Engineer: The target is a nuclease from Sulfolobaceae: MKLDTFTKDLANLKRKIVSYYGKSEQLESIYERLVNFHKLGLVNLNHSSLELITASYLINEGFKVHVEHEIDGKIIDIYGIKGLDIGIEVETGYVPPSFVSNQEEFLRSRIALKVSRYSNLASRFYIAVPSYYIPPIPSTLLKNNNERDEREVRDILKLIRKYHNSLDINLSSVKTAKIDGIIIINAHDLKLKIFNQEVFMKLEKFYSE

The starting minibinder is: MKKFNVKVFVDDVRANAGKPAKFGLGYTPEEVQNFLMDLAEFGLLTEEQAREVAKELKMSDKALQEILDKINQ

This is the structural model for those sequences.
């Protein structure tokens, strides 16, 4: 049976991961789920590759890991359990051609949407990105929930609604949203670095315009 | 389009000089070197920026070379 390009490339990545970390039933199950979601038109290779790499790291750290995981009618990219649970949304930095002139605002909006929609599905929540990319996280979402004034919260909701159909997102979604840090993925070397919220806030200062 | 700002980083390190990791980012010489190594490994630091930081913070030649090796891997 001839495999399509998605399946071939993801299988190649899986073999590289197995060479690096060893074989795992969880990894195989995750790979199969991603291939099945591709057949349904629900995922693309760039996103799925980052999911597979991140999942493999968590498996090696002793987590029970699910990808494209349904909780409360939402599908989160990566969900891991090791005592406490963690949720991870992958952000590739892709911008549709129609939004290139507003690229940073579009990315900020999409990240705000992901944090607001998914962050409360787990005890800890991270945005995972490829190397060379510092995700533009709205500063309001980096504050403690009780430190977010009402205008800031409304401005985030307006930002989300400017670019996304987001009927499930209201002021409470934004007010209660949290992010515990970011994960940067070196896909070439199959390495990850977790920058917790405090370190990420300093990292953003070092990379300001 | 964001760019590593050497001055902002150096000022932060000088302001917190020697403070160990208590709030995530540590400022001992070893912790600063390790942070720069992480930036290098994930494509967030150029050779020019590494050399400039090393000059401003008076880092050893050995410490700088280790960072440069990460950048060039």
């Amino acid at each position: 049976m001839k495999l399509d390009t998605f399946t071939k490339d993801l299988a190649n990545l899986k073999r590289k991961i197995v060479s690096y970390y060893g074989k795992s039933e969880q990894l195989e199950s995750i790979y199969e789920r991603l291939v099945n979601f591709h057949k349904l038109g629900l995922v693309n290779l760039n996103h799925s590759s980052l999911e597979l790499i991140t999942a493999s790291y968590l498996i090696n750290e002793g987590f029970k890991v699910h990808v494209e995981h349904e909780i409360d009618g939402k599908i989160i990219d990566i969900y891991g359990i090791k005592g406490l649970d963690i949720g991870i949304e992958v952000e590739t930095g892709y911008v549709p051609p129609s939004f290139v002139s507003n690229q940073e605002e579009f990315l900020r909006s999409r990240i705000a949407l992901k944090v607001s929609r998914y962050s409360n599905l787990a005890s800890r929540f991270y945005i995972a990105v490829p190397s060379y990319y510092i995700p533009p996280i709205p500063s309001t979402l980096l504050k403690n929930n009780n430190e977010r004034d009402e205008r800031e919260v409304r401005d985030i909701l307006k930002l989300i609604r400017k670019y996304h159909n987001s009927l499930d997102i209201n002021l409470s979604s934004v007010k209660t949203a949290k992010i515990d840090g970011i994960i940067i993925i070196n896909a070439h070397d199959l390495k990850l670095k977790i920058f917790n919220q405090e370190v990420f806030m300093k990292l953003e200062k070092f990379y300001s315009e | 389009m964001k760019k590593f700002n050497v001055k902002v980083f150096v000022d932060d390190v000088r302001a917190n000089a020697g403070k160990p990791a208590k709030f995530g980012l540590g400022y001992t010489p070893e912790e600063v070197q390790n942070f720069l190594m992480d930036l290098a490994e994930f494509g967030l630091l150029t050779e020019e920026q590494a050399r400039e930081v090393a000059k401003e913070l008076k880092m050893s030649d050995k410490a700088l070379q280790e960072i440069l090796d990460k950048i060039n891997q």

Analyst: All structures and outcomes here come from prediction, and none is a laboratory measurement.

Engineer: What does D12E+F23D do to the binder?

Analyst: Predicted affinity is higher, and this becomes the working design. In the binder's first helix, D12 forms a salt bridge with target K202, while the longer E12 pairs with both K202 and K205. Loop position 23 trades packing on target E198 for a backbone hydrogen bond to N196, and binder Y27 loses its hydrogen bond to K202. Better charge pairing may help, but neither mutation is tested alone.

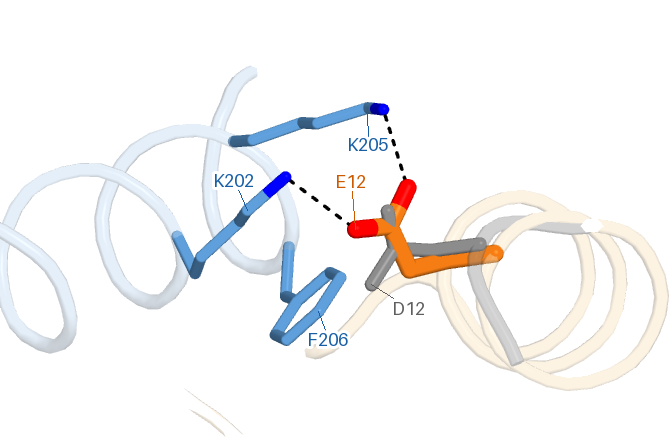
D12E beside target K202, K205 and F206, with the old side chain gray, the new one orange and target residues blue. Here and below, any dashes link polar atoms that lie close in one sampled model; a bond that most other predictions lack is treated as absent in the text.

Engineer: How about F4Y+L45M?

Analyst: The modelled interaction gets much weaker. Both loop positions keep their contacts: residue 4 lies against target F206 and Y207, and residue 45 only grazes Y207. Binder E12 loses its salt bridge to target K202, but the local contacts don't explain so large a drop.

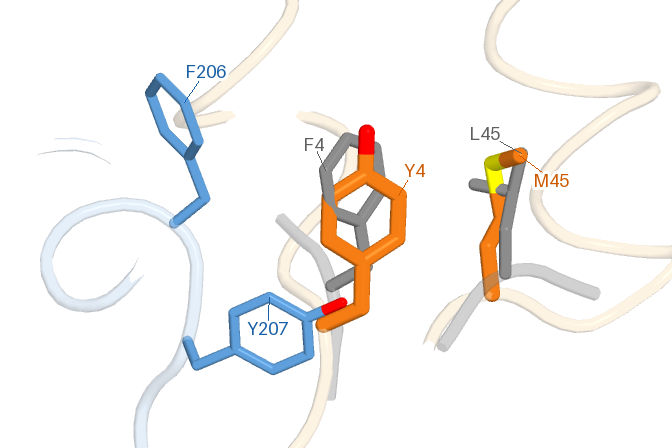
F4Y+L45M with target F206 and Y207.

Engineer: And V8Q+Y27L+L44V?

Analyst: Predicted affinity is far lower, and the binder can no longer be placed reliably. Before the change, V8 in its first helix rests on target K205 and F206, loop residue Y27 brushes K202, and loop residue L44 sits against Y132 and I134. A polar glutamine and a shorter valine could each spoil nonpolar packing, though without a dependable structure that is conjecture.

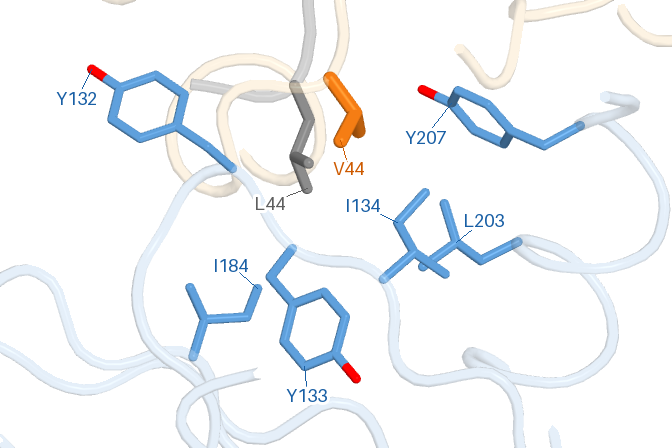
L44V among target Y132, Y133, I134, I184, L203 and Y207.

Engineer: What happens with K3S+D23Q+F42Y?

Analyst: Predicted affinity is about the same, so the working design stays. Binder position 3 remains marginal, and Q23 keeps the backbone hydrogen bond to target N196. In the second helix, binder F42 lies across the target's strands, at I184 to N186 and K191 to K193. Tyrosine retains most of that, giving up K191 while gaining a hydrogen bond to the L192 backbone.

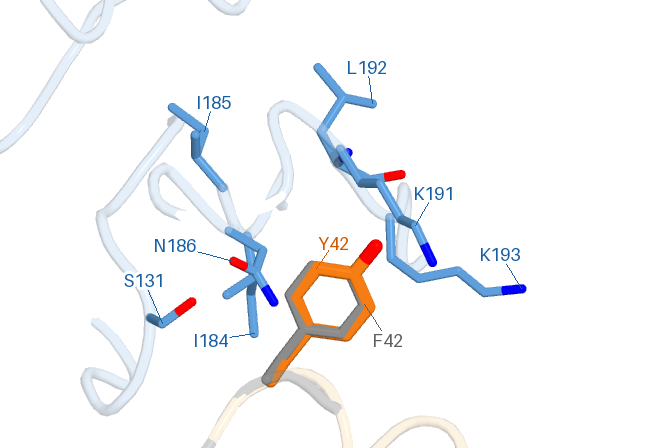
F42Y with target S131, I184, I185, N186, K191, L192 and K193.

Engineer: Where does V8I+Y27I lead?

Analyst: To a much weaker modelled interaction. Binder I8 packs against target K205 and F206 just as valine does, while I27 loses tyrosine's faint contact with K202. These small differences leave the result unexplained. Position 8 may have little spare room, or Y27 may support its own loop.

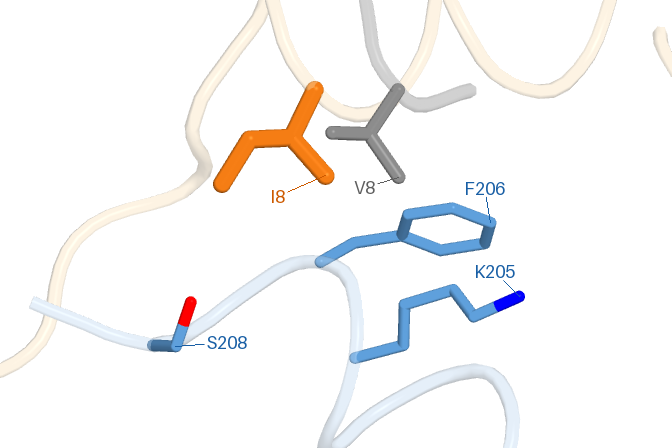
V8I next to target K205, F206 and S208.

Engineer: What about L25I+F35E+E41D?

Analyst: Predicted affinity falls sharply. Binder loop residue 25 moves off target F206 toward E198, V199 and K202. In the second helix, F35 covers target L203 and F206, whereas E35 forms a salt bridge with K202, which binder E12 loses. D41 preserves the salt bridge to target K191. Uncovering the hydrophobic patch around F206 is a plausible cost.

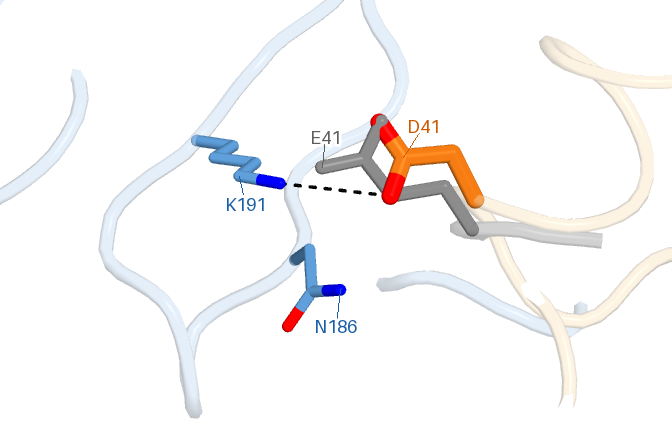
E41D with target N186 and K191.

Engineer: How does K2P+K3S+F42Y compare?

Analyst: The modelled interaction gets weaker. In the binder's opening loop, P2 still leans on target Y207, and S3 and Y42 behave much as in the earlier mutant containing them. Binder Y27 gains a hydrogen bond to target K202 as E12 loses its salt bridge there. That earlier mutant holds level, so the difference could lie in the rigid proline or the absence of D23Q.

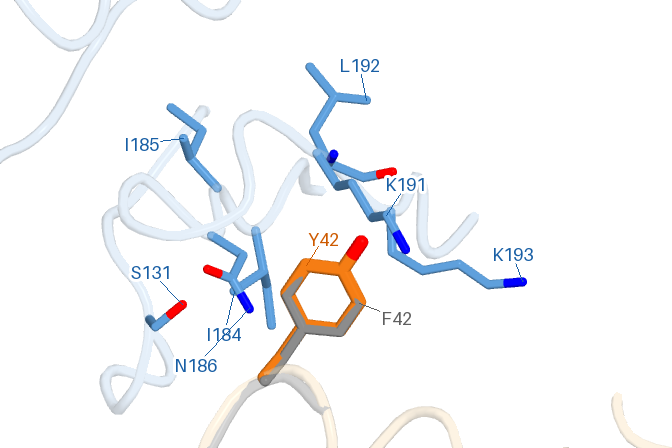
F42Y beside target S131, I184, I185, N186, K191, L192 and K193.

Engineer: What comes of L39P+E41G+L44F?

Analyst: Predicted affinity is much lower, and the binder shifts on the target. G41 loses glutamate's links to target N186 and K191, and F44 hardly reaches Y132, where leucine packs well. Binder F42 also loses its backbone hydrogen bond to Y132, which G41 takes up. Proline at 39 and glycine at 41 both tend to destabilize a helix, so the second helix may be distorted.

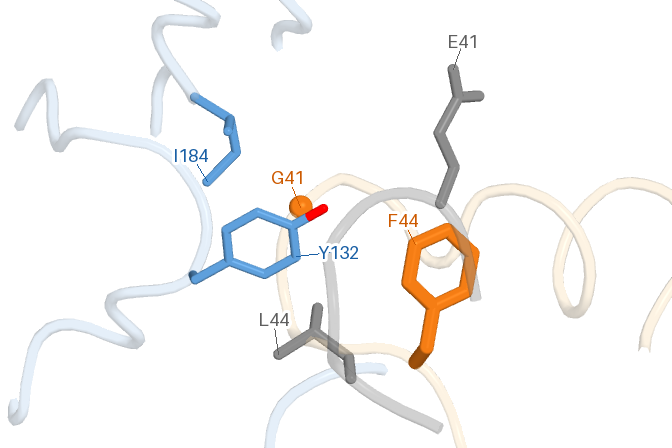
E41G+L44F near target Y132 and I184, with the old binder overlaid on the new pose.

Engineer: And K2T+L39Y?

Analyst: The modelled interaction weakens greatly. Binder T2 loses lysine's packing on target Y207. Y39 presses against target L203 and Y207, which leucine only skims, while binder F35 loses L203 and F42 loses I185. The larger ring may crowd its neighbors, although this pair cannot separate the two mutations.

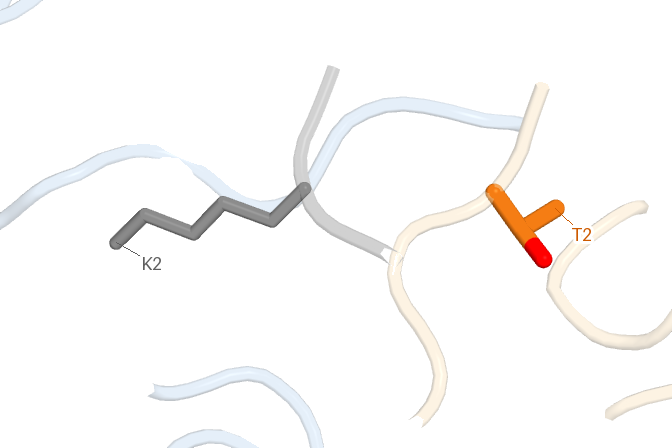
K2T, with the old binder overlaid on the new pose and no target residue near enough to draw.

Engineer: What does D23Q+E41Q+Q49E give?

Analyst: Higher predicted affinity, making it the new working design. Binder E41 pairs with target K191 but also lies near the negatively charged D189. Neutral Q41 gives up the salt bridge and hydrogen-bonds to D189 instead. Q23 keeps its backbone bond to target N196, and position 49, in the third helix, has no lasting target contact. Relief of repulsion may contribute, but the credit belongs to the set.

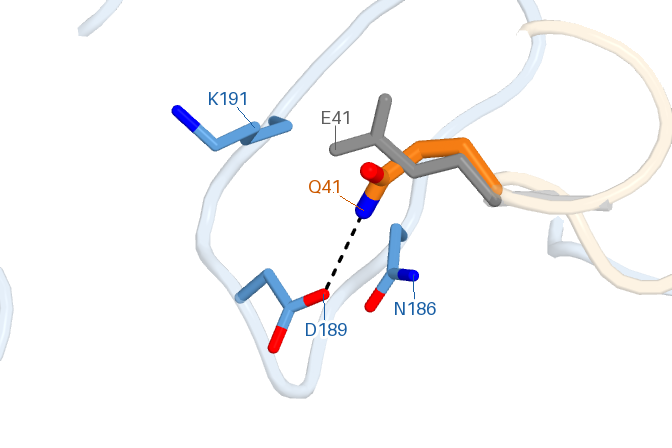
E41Q with target N186, D189 and K191.

Engineer: How does L25Y+D38E fare?

Analyst: Predicted affinity is lower. E38, in the binder's second helix, keeps aspartate's salt bridge to target K193. Y25 gives up leucine's packing on target K202 and F206, instead touching V199 and hydrogen-bonding to K193 and K202. Binder E12 also loses K202, and Q23 loses N196. The new polar contacts apparently fail to repay those losses.

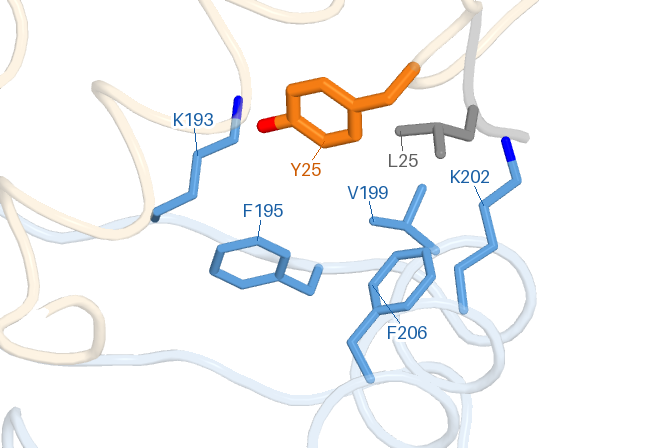
L25Y among target K193, F195, V199, K202 and F206.

Engineer: What about L39Y alone?

Analyst: The modelled interaction gets far weaker. The tyrosine packs against target L203, F206 and Y207, yet binder E12 loses its packing on K202 and Q23 its bond to N196. This mutation is therefore costly by itself, despite its added contacts. I infer that the ring is too bulky for the binder to settle as before.

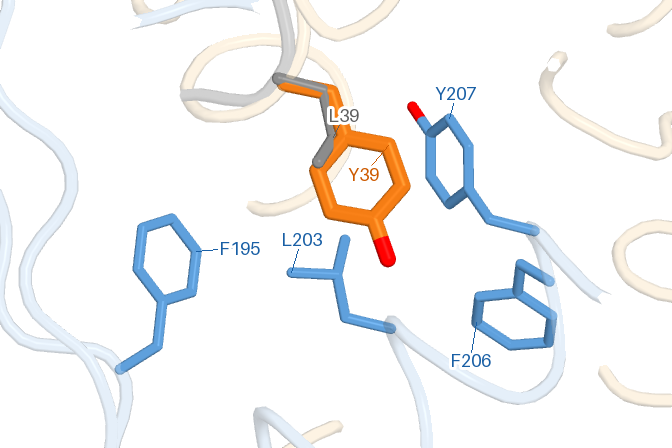
L39Y with target F195, L203, F206 and Y207.

Engineer: What is the effect of E12N+F42I+L44T?

Analyst: A large fall in predicted affinity. Uncharged N12 loses the salt bridges to target K202 and K205. I42 reaches target F195 but loses I185, N186, K191 and the backbone bond to Y132. T44 gains a hydrogen bond to target Y207 while leaving Y132 and I134. Charge pairing and nonpolar coverage suffer together, so no single cause stands out.

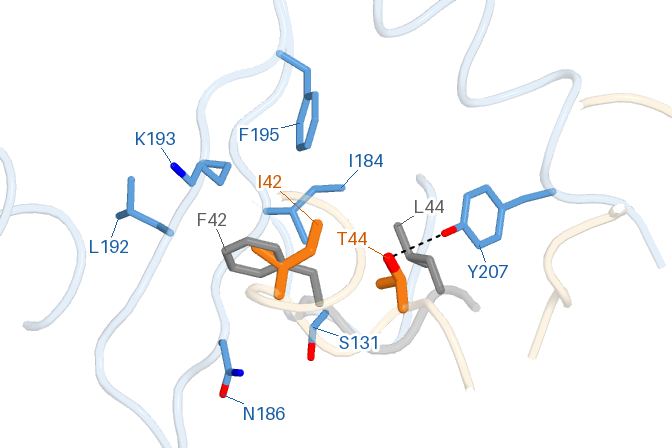
F42I+L44T with target S131, I184, N186, L192, K193, F195 and Y207.

Engineer: And F4L?

Analyst: The modelled interaction gets stronger, and F4L joins the working design. Leucine rests on target F206 and Y207, as phenylalanine does. Elsewhere, binder Q41 gains packing on target K191, and L44 on Y207. A smaller, flexible hydrophobic side chain may let the binder seat better, which would also fit the poor showing of the mutant carrying F4Y.

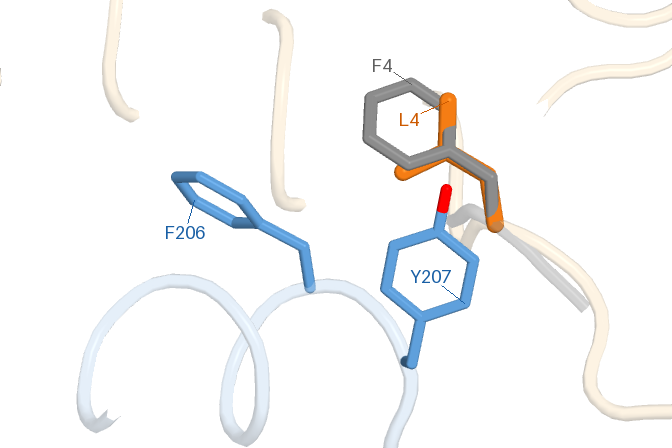
F4L against target F206 and Y207.

Engineer: What happens with E12D+Q23D+Q41E?

Analyst: Predicted affinity is essentially unchanged, and the working design is kept. Binder D12 reaches both target K202 and K205, so glutamate's length is not essential here. D23 and E41 bring negative charge near target E198 and D189, respectively, while E41 gains a hydrogen bond to N186. Either these effects offset one another or the repulsion is mild.

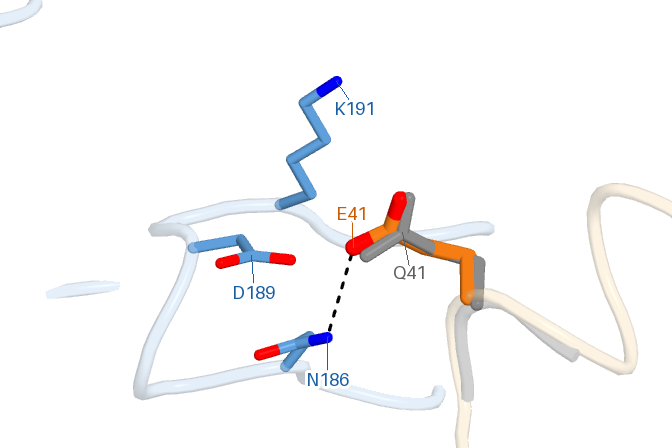
Q41E beside target N186, D189 and K191.

Engineer: How about N5P+Q23G+F42I?

Analyst: Predicted affinity drops steeply, and the binder changes position. In its opening loop, N5 makes a backbone hydrogen bond with target F206, which disappears with proline, a residue lacking a backbone NH. G23 loses target N196, and I42 again loses the bond to Y132 and part of the strand surface. Binder L4 also slips off target F206. Several anchors go at once, so their shares are unclear.

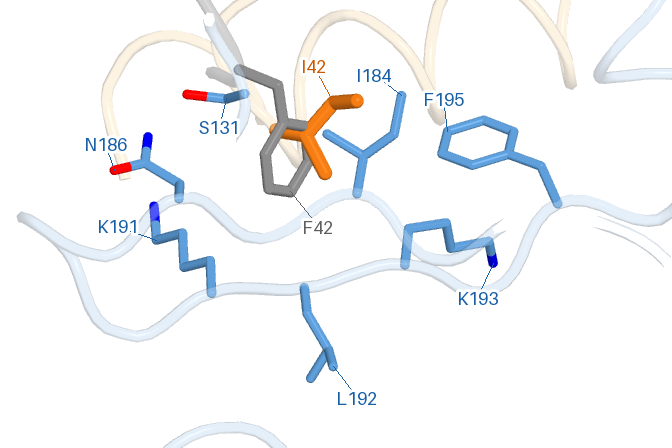
F42I with target S131, I184, N186, K191, L192, K193 and F195.

Engineer: Which design is best overall?

Analyst: The working design carrying F4L+D12E+F23Q+E41Q+Q49E relative to the start. Its predicted affinity is far higher, and its interface is modelled with confidence: MKKLNVKVFVDEVRANAGKPAKQGLGYTPEEVQNFLMDLAQFGLLTEEEAREVAKELKMSDKALQEILDKINQ

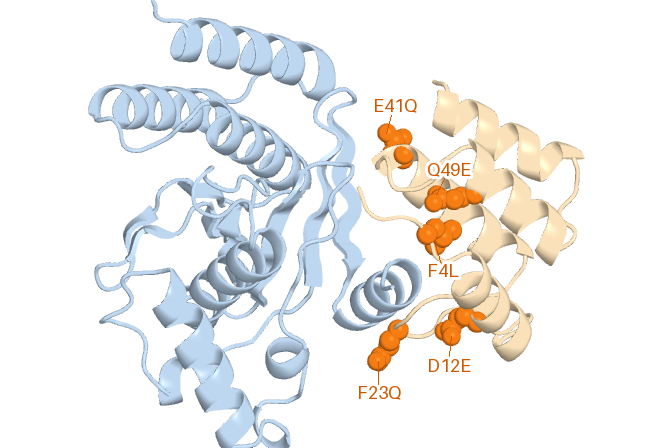
The whole final complex, with the target pale blue, the binder pale orange and side chains that differ from the start as orange spheres.

Engineer: What does this target want from a binder?

Analyst: The predictions favor hydrophobic cover around target L203, F206 and Y207, supplied by binder L4, V8, F9, L25, F35 and L44, with L44 also reaching Y132 and I134. They favor an aromatic ring at binder position 42, across the target's strands. Acidic side chains at binder 12 and 38 suit target K202, K205 and K193. Glutamine fits binder 23 and 41, near target E198 and D189, though acids are tolerated in combination. Backbone hydrogen bonds from binder 5, 23, 41, 42 and 44 complete the interface.

The clearest thing to avoid is tyrosine at binder 39. Mutants with several changes also caution against prolines at 2, 5 or 39, charge at 35, isoleucine at 42, and replacing V8, L25 or L44. In these predictions, extra contacts seldom pay when they displace existing packing or charge pairs.